# Side-chain changes in an antibody Fv modelled against a glutaredoxin

The target is glutaredoxin from Candidatus Pelagibacterales.

Target sequence: MKNITVYSGPMCNFCDAAKRLLSRNNLDYNEIDISTKEGLRDEMTKRANGRRTIPQIFFDDYHVGGYQELRELEKTGKLLSSLE

Starting Fv, numbered sequentially along each chain: VH: QVQLVQSGAEVKKPGASVKVSCKASGYNFLDYIYEWVRQAPRQGLEWMGEIFPLFDDTRLNQKFKDRVTMTRDTSTSTVYMELSSLRSEDTAVYYCARTVGNMGFAYWGQGTLVTVSS VL: DIVMTQTPLSLSVTPGQPASISCRSSQSLLDKNGNDYLYWYLHKPGQPPQLLIYEASNRFSGVPDRFSGSGSGTDFTLKISRVEAEDVGVYYCMQDRYEPYTFGGGTKVEIK

Computed backbone of the complex, before any changes:
């Protein structure tokens, strides 16, 4: 199963929604809070093809996107299959 | 200052529908998730569902999914919960609440009493 | 659904004495990153519920430090170091890790 990475930050309702979605699906994730170290937003942006907003979600190196893209995978029944 | 102001009390007959409103004031209506929770007399709290207004995205407690609709009006910063096919056991105080970050249901409306009686 | 079991169902406490409320979930609320999706609410008569503790142990803004939360996974405790008259009400634990979000049955705290 692929590793899940969530780039997040403080006071981010969309980030919390993404993390809750993953937990409800019994999926663990690694969280990178971009406020904890200078340069993390730039790191995220490079991986996210220029997107600077949080959250950004990755399954290994695959860029899922933000909350809306993650929710769409859940709604369409593709979330677990995307992790295999 | 965050405020959630709900519509007033309602008396309904079995089989009718009720639509409760929750108007958000203060800060960034679209950025938050809004929850609906009810409490029947002498009972505990029961989660009914939630809406994320920015995406018009809902999650509903399966217990209610055929009878509950949650909507929003972005122009008035208002979320709605509509419960149809009312029964006497739907008599309860209905609360809206706002989720803040990882803090759960941090701010609550004043509650709306819905009484279902023949 | 995740069952949240609270004990005791009620407490009658002499003012100034401690109180302790237990909450047990039917599944672990702990994620891989160490976050527990467990919350404590107080429902005072005539008021909406109010948040006390989020993520098992963090006090919400404005909550007195006599309230503390502890525990992890499936077993959680709310402690009130010295109960005051204003603490009367029904205390609920809640989880939001799994849908539907569920509350415990409540613990009524009274002053004797």
């Amino acid at each position: 199963m692929k590793n899940i990475t969530v780039y997040s930050g403080p006071m981010c309702n969309f980030c919390d929604a993404a993390k809750r979605l993953l937990s409800r699906n019994n999926l663990d994730y690694n969280e990178i809070d971009i406020s904890t170290k200078e340069g993390l937003r730039d790191e995220m942006t490079k991986r996210a093809n220029g997107r600077r907003t949080i959250p950004q979600i990755f399954f290994d190196d695959y860029h899922v996107g933000g909350y809306q893209e993650l929710r769409e995978l859940e709604k369409t029944g593709k979330l677990l299959s995307s992790l295999e | 200052q965050v405020q959630l102001v709900q519509s007033g009390a309602e008396v309904k007959k079995p089989g009718a529908s009720v639509k409760v409103s929750c108007k958000a004031s203060g800060y960034n209506f679209l950025d938050y998730i809004y929850e609906w929770v009810r409490q029947a007399p002498r009972q505990g709290l029961e989660w009914m569902g939630e809406i994320f207004p920015l995406f018009d995205d809902t999650r509903l407690n399966q217990k209610f999914k055929d009878r509950v609709t949650m909507t929003r009006d972005t122009s008035t910063s208002t979320v709605y919960m509509e419960l149809s096919s009312l029964r006497s056991e739907d008599t309860a105080v209905y609360y809206c609440a706002r989720t803040v970050g990882n803090m759960g249901f941090a701010y609550w409306g004043q509650g709306t009493l819905v009484t279902v009686s023949s | 659904d995740i069952v949240m079991t609270q004990t005791p169902l009620s407490l009658s406490v002499t003012p100034g004495q401690p109180a302790s409320i237990s909450c047990r979930s039917s599944q672990s609320l702990l994620d891989k990153n160490g976050n527990d999706y467990l919350y404590w609410y107080l429902h005072k008569p005539g008021q909406p519920p109010q948040l006390l503790i989020y993520e098992a142990s963090n006090r919400f803004s404005g909550v007195p430090d006599r309230f503390s939360g502890s525990g992890s996974g499936t077993d959680f405790t709310l402690k009130i170091s010295r109960v005051e008259a204003e603490d009367v009400g029904v205390y609920y634990c809640m989880q939001d890790r799994y849908e539907p979000y569920t509350f415990g049955g409540g613990t009524k705290v009274e002053i004797k």

All structures and effects described here are computed predictions, with no laboratory measurement behind them.

(1) The candidate with VL R97D is predicted to be a weaker binder than the starting design. VL R97, in CDR-L3, makes only glancing contact with target S23, R24 and N26. With aspartate there, the complex cannot be modelled reliably, and those light contacts do not explain why the charge reversal is harmful. The starting Fv remains the working design.

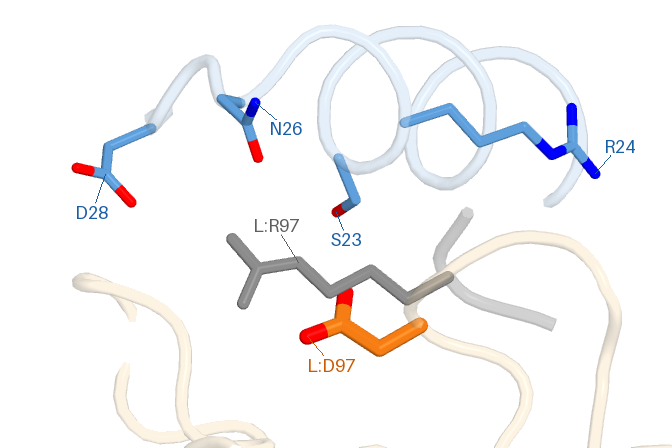
VL R97D beside target S23, R24, N26 and D28, with the old side chain in gray, the new one in orange and target residues in blue. Dashes in these pictures mark polar contacts in a single prediction; the text counts only contacts that most of the models share.

(2) If the working design is changed by VH F55Y, it is expected to bind about as strongly. Either ring at this CDR-H2 position lies against target F14, Y67 and Q68, and the added hydroxyl gains no hydrogen bond to the target. Elsewhere, VL Y37 loses its packing against target S23. The change is not kept.

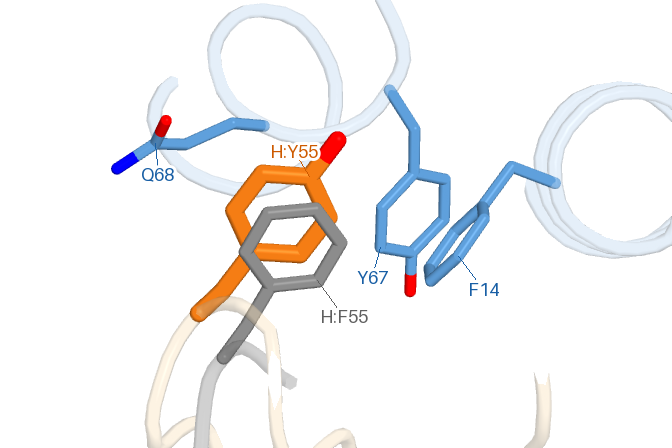
VH F55Y with target F14, Y67 and Q68.

(3) Engineered into the working design, VH F52D loosens predicted binding. The phenylalanine, in CDR-H2, rests against target F14 and Y67, whereas the aspartate candidate has no dependable placement on the target. A carboxylate is costly to remove from water, and these aromatic neighbours probably offer it little in return. The change is dropped.

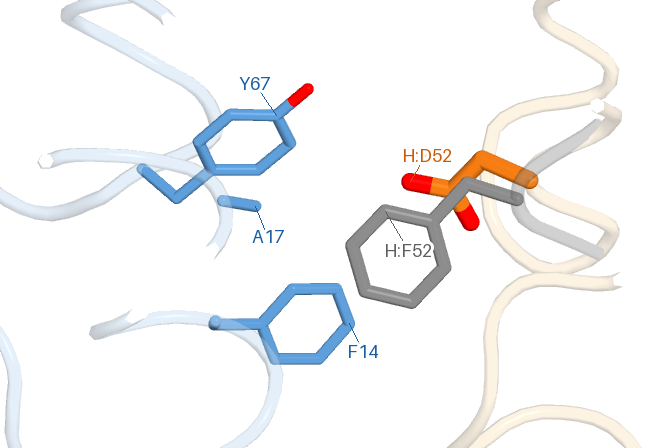
VH F52D with target F14, A17 and Y67.

(4) Given VH D57F, binding is expected to diminish. This CDR-H2 aspartate forms salt bridges with target R71 and K75, packs against R71 and hydrogen-bonds to target Y67. Phenylalanine can supply neither the charge nor the hydrogen bond, which is the likely cause, although its complex is too uncertain for new contacts to be read. The aspartate stays.

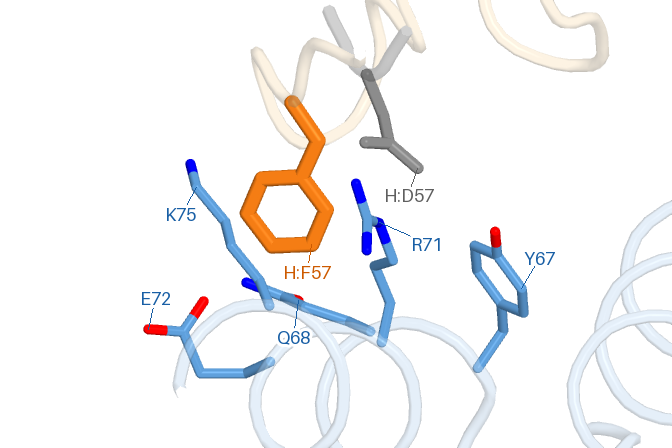
VH D57F with target Y67, Q68, R71, E72 and K75.

(5) The candidate with VH G101H is predicted to be comparable to the working design. The CDR-H3 glycine only brushes target N13 and D16. Histidine packs against target M11, hydrogen-bonds to N13 and D16, and makes backbone hydrogen bonds with N13 and R20, while VL Y37 loses its hydrogen bond to target S23. The new polar contacts may only repay the cost of displacing water. The change is not adopted.

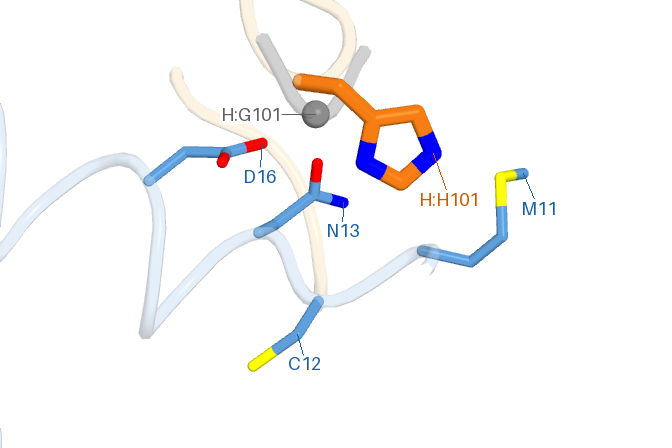
VH G101H with target M11, C12, N13 and D16.

(6) If the working design is changed by VH F52V, it is predicted to bind much more strongly. Valine keeps this CDR-H2 position in contact with target F14 but no longer packs against Y67. VH D57 loses its hydrogen bond to target Y67 and its packing against R71. VL K32 trades target D28 for N26, where it packs and hydrogen-bonds to the backbone. Taken with the aspartate result, this suggests that the site suits a compact nonpolar group, and that the ring may have crowded it. This candidate becomes the working design.

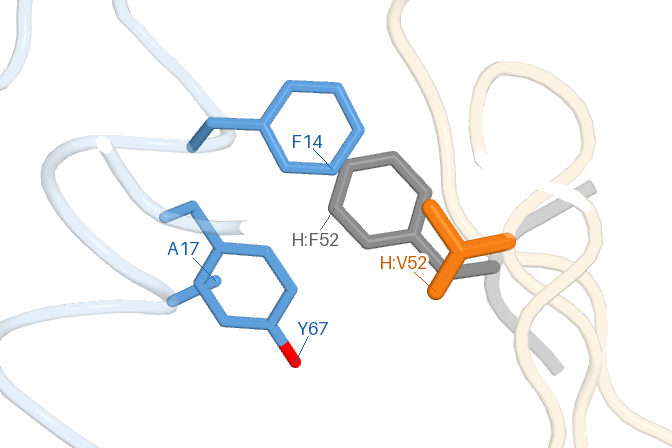
VH F52V with target F14, A17 and Y67.

(7) Introduced into the working design, VH L54Y roughly preserves predicted binding. Leucine and tyrosine both lean on target F14 from CDR-H2, and VL K32 regains contact with target D28. The larger aromatic side chain finds no additional partner, so leucine appears sufficient and is retained.

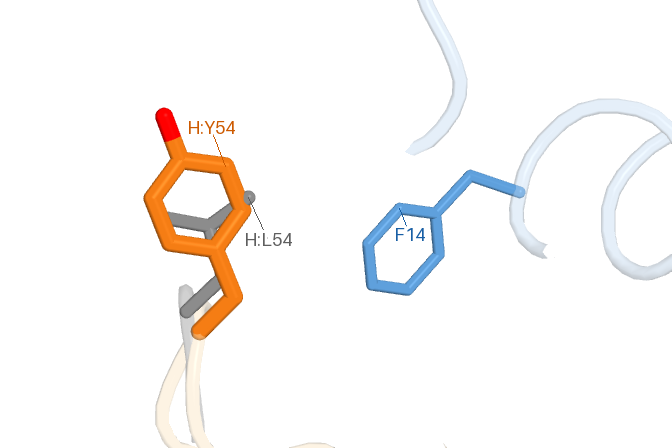
VH L54Y with target F14.

(8) Given VH F55Y, now alongside VH V52, expected binding is essentially unaltered. Tyrosine again covers target F14, Y67 and Q68 as phenylalanine does. Elsewhere, VH I33 gains packing against target F14, VH R59 a hydrogen bond to target Y67, and VH N102 a backbone hydrogen bond to target D16, while VL K32 stops packing against target N26. The hydroxyl brings no clear benefit in either background, and the change is set aside.

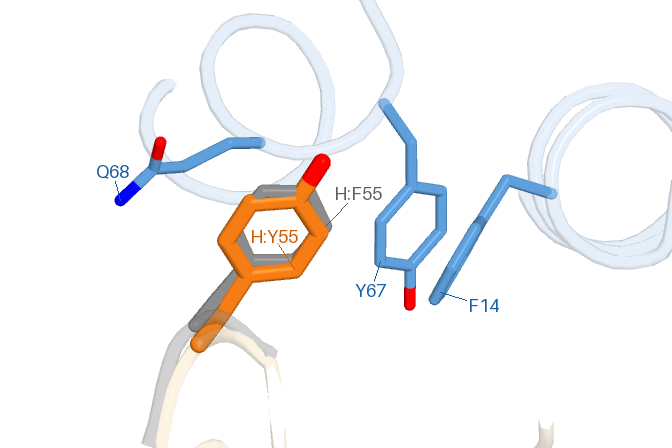
VH F55Y beside target F14, Y67 and Q68.

(9) The candidate with VL D96Q is predicted to be a far stronger binder than the working design. The CDR-L3 aspartate forms a salt bridge with target R20, which glutamine hardly reaches. Meanwhile VH G101 gains a backbone hydrogen bond to target R20, VH D57 packs against target R71 again, and VH R59 packs against target R24. VH R59 also leaves both the like charge of target R71 and its salt bridge with target E74, and VL K32 loses packing against target N26. The gain may come from this wider resettling, or from no longer burying a carboxylate. The change is carried forward.

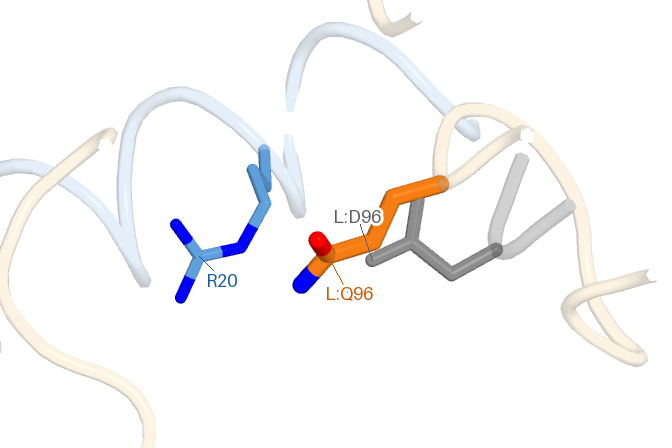
VL D96Q with target R20.

(10) If VH R59S is applied, the working design is expected to bind less strongly. The CDR-H2 arginine lies against target R24 and R71, despite being close to the positive charge of R24. Serine replaces this packing with a hydrogen bond to target R71. The packing of VH D57 against target R71 and the backbone bond from VH G101 to target R20 also disappear. VL N33 meets target D28, and VL E55 nears the like-charged target D16. Serine is probably too short to fill the space, and arginine is kept.

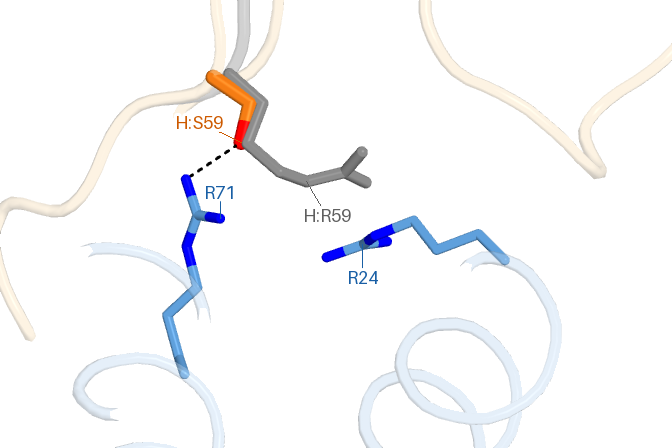
VH R59S with target R24 and R71.

(11) Built into the working design, VH L54I leaves modelled binding about the same. Isoleucine contacts target F14 as leucine does, and no other contact changes. Together with the tyrosine candidate, this suggests that the position accepts hydrophobic side chains of several shapes. The change is not kept.

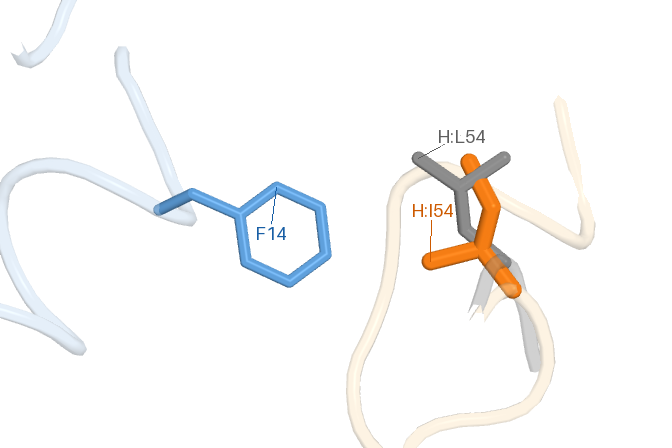
VH L54I with target F14.

(12) Given VL E99D, binding is expected to improve. Both acidic residues only graze target R24 from CDR-L3, so the direct contact does not explain the result. Nearby, VL Y39 and VL Q96 gain hydrogen bonds to target R20, which loses its bond to the backbone of VH G101, and VL Y98 gains packing against target N26. The shorter side chain may let the loop settle more favorably. The change enters the working design.

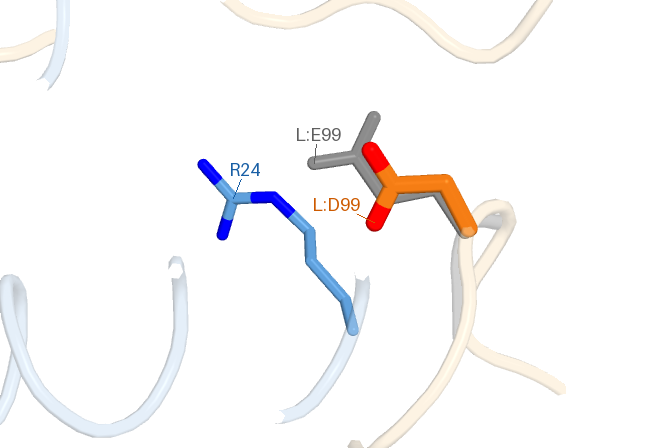
VL E99D with target R24.

(13) The candidate with VH R59D is predicted to be a far weaker binder than the working design. An acid might seem suited to target R24 and R71, but aspartate forms no salt bridge with either and scarcely reaches R71. The arginine's packing is lost, along with that of VH D57 against target R71 and the hydrogen bonds from VL Y39 and VL Q96 to target R20. Opposite charge apparently cannot make up for insufficient reach. The change is rejected.

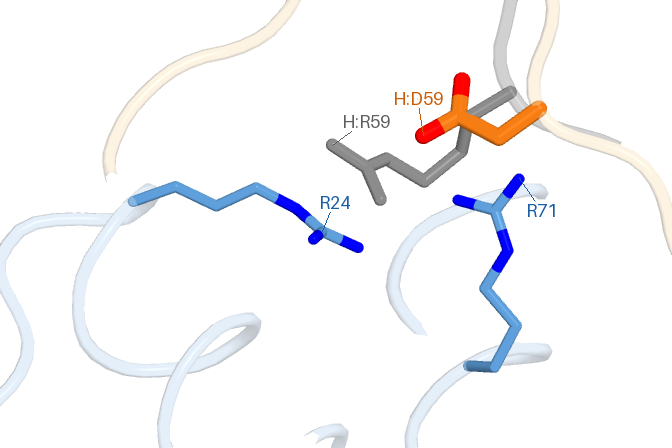
VH R59D with target R24 and R71.

(14) If the working design is changed by VH T99G, it is predicted to bind about as strongly. This CDR-H3 position has only marginal contact with target N13, as either threonine or glycine. The side chain seems to contribute little to the interface, and the working design stays as it is.

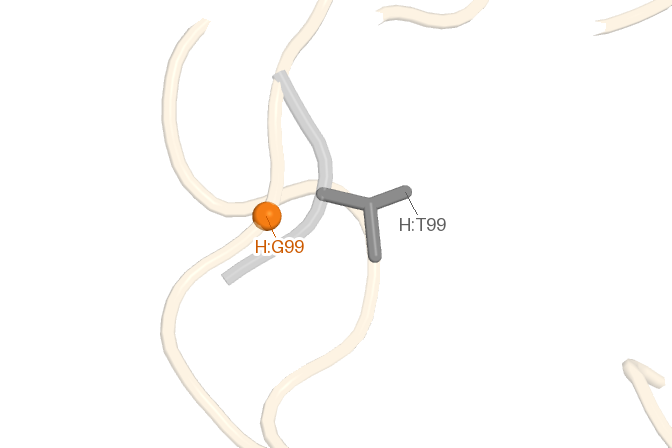
VH T99G, with no target residue near enough to be drawn.

(15) Engineered into the working design, VH I33M largely preserves predicted binding. The CDR-H1 isoleucine packs against target F14, and methionine extends that contact to A17 and Y67. The cost of ordering a more flexible side chain may offset the wider coverage. Isoleucine is retained.

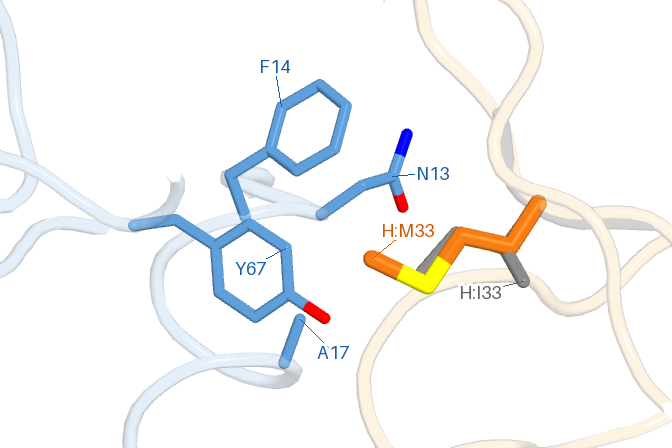
VH I33M with target N13, F14, A17 and Y67.

(16) Given VH R59F, expected binding is greatly diminished. Phenylalanine still lies against target R24 and R71 and removes the like-charge pairing, but the Fv shifts on the target. VH E50 gains a salt bridge with target R20, VH D57 gains a hydrogen bond to target Y67, and VH I33 moves from target F14 to A17. Hydrogen bonds from the VH T58 backbone to target R71 and from VL D31 to target S23 are lost. Given the serine and aspartate results as well, the site seems to need length with flexibility or a polar tip, beyond bulk alone. Arginine stays.

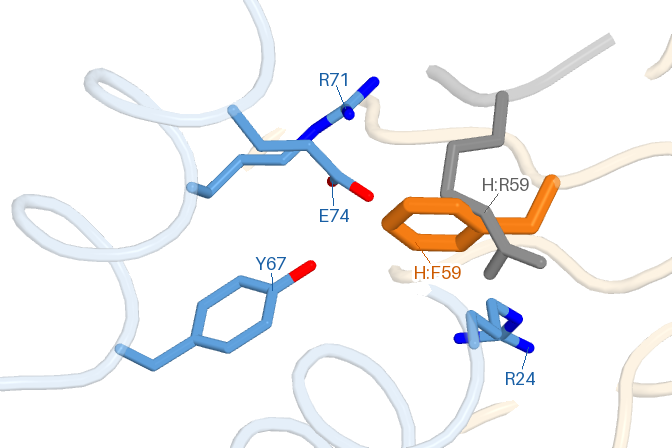
VH R59F with target R24, Y67, R71 and E74.

(17) The candidate with VL D31Q is comparable to the working design in predicted binding. Both residues pack against and hydrogen-bond to target S23 from CDR-L1. Around them, target R20 exchanges its hydrogen bonds with VL Y39 and VL Q96 for one with the VH G101 backbone. At target S23, VL Y37 gains a hydrogen bond while VL R97 loses one and gains packing. These exchanges appear to balance, and the change is not adopted.

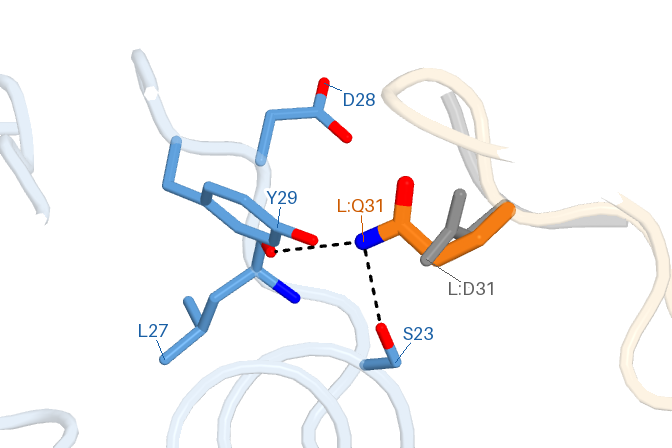
VL D31Q with target S23, L27, D28 and Y29.

The best design of the series is candidate 12, which carries VH F52V + VL D96Q + VL E99D. It is predicted to bind far better than the starting Fv, and its interface is modelled with confidence.

Final sequence: VH: QVQLVQSGAEVKKPGASVKVSCKASGYNFLDYIYEWVRQAPRQGLEWMGEIVPLFDDTRLNQKFKDRVTMTRDTSTSTVYMELSSLRSEDTAVYYCARTVGNMGFAYWGQGTLVTVSS VL: DIVMTQTPLSLSVTPGQPASISCRSSQSLLDKNGNDYLYWYLHKPGQPPQLLIYEASNRFSGVPDRFSGSGSGTDFTLKISRVEAEDVGVYYCMQQRYDPYTFGGGTKVEIK

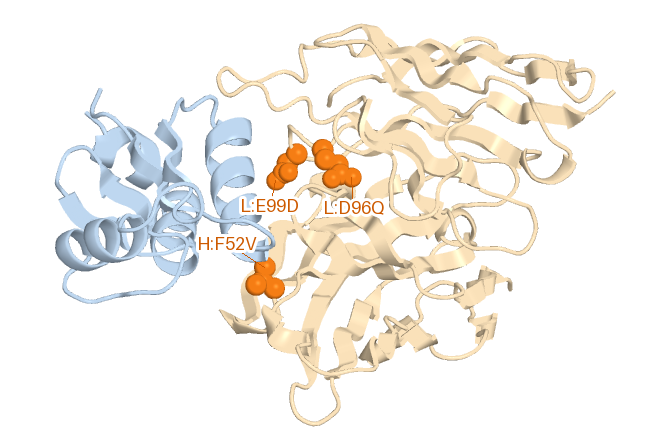
The whole final complex, with the target in pale blue, the Fv in pale orange and the side chains that differ from the start as orange spheres.

At target F14, the predictions favor a hydrophobic cluster from VH I33, V52, L54 and F55, with the ring at VH 55 also covering target Y67 and Q68. VH 52 does best with a small nonpolar side chain, ahead of either an aromatic ring or an acid. The hydrophobic or aromatic alternatives tried at VH 33, 54 and 55 are tolerated without clear gain. Beside this cluster, VH D31, Y32 and G101 hold target N13.

At target R71 and K75, the predictions favor an acid at VH 57, supported by a hydrogen bond from the VH T58 backbone. They also favor arginine at VH 59, packed against target R24 and R71 despite the shared charge. Serine, aspartate and phenylalanine are all best avoided there.

From target R20 to Y29, the predictions favor a polar light-chain surface. Neutral glutamine at VL 96 and tyrosine at VL 39 hydrogen-bond to target R20, with aspartate preferred to glutamate at VL 99. VL D31, R97 and Y98 supply hydrogen bonds around target S23 and N26, and VL N33 and N35 bond to target Y29. Aspartate at VL 97 is disfavored. Across this surface, fit appears to be a better guide to predicted binding than added contacts or the simple pairing of opposite charges.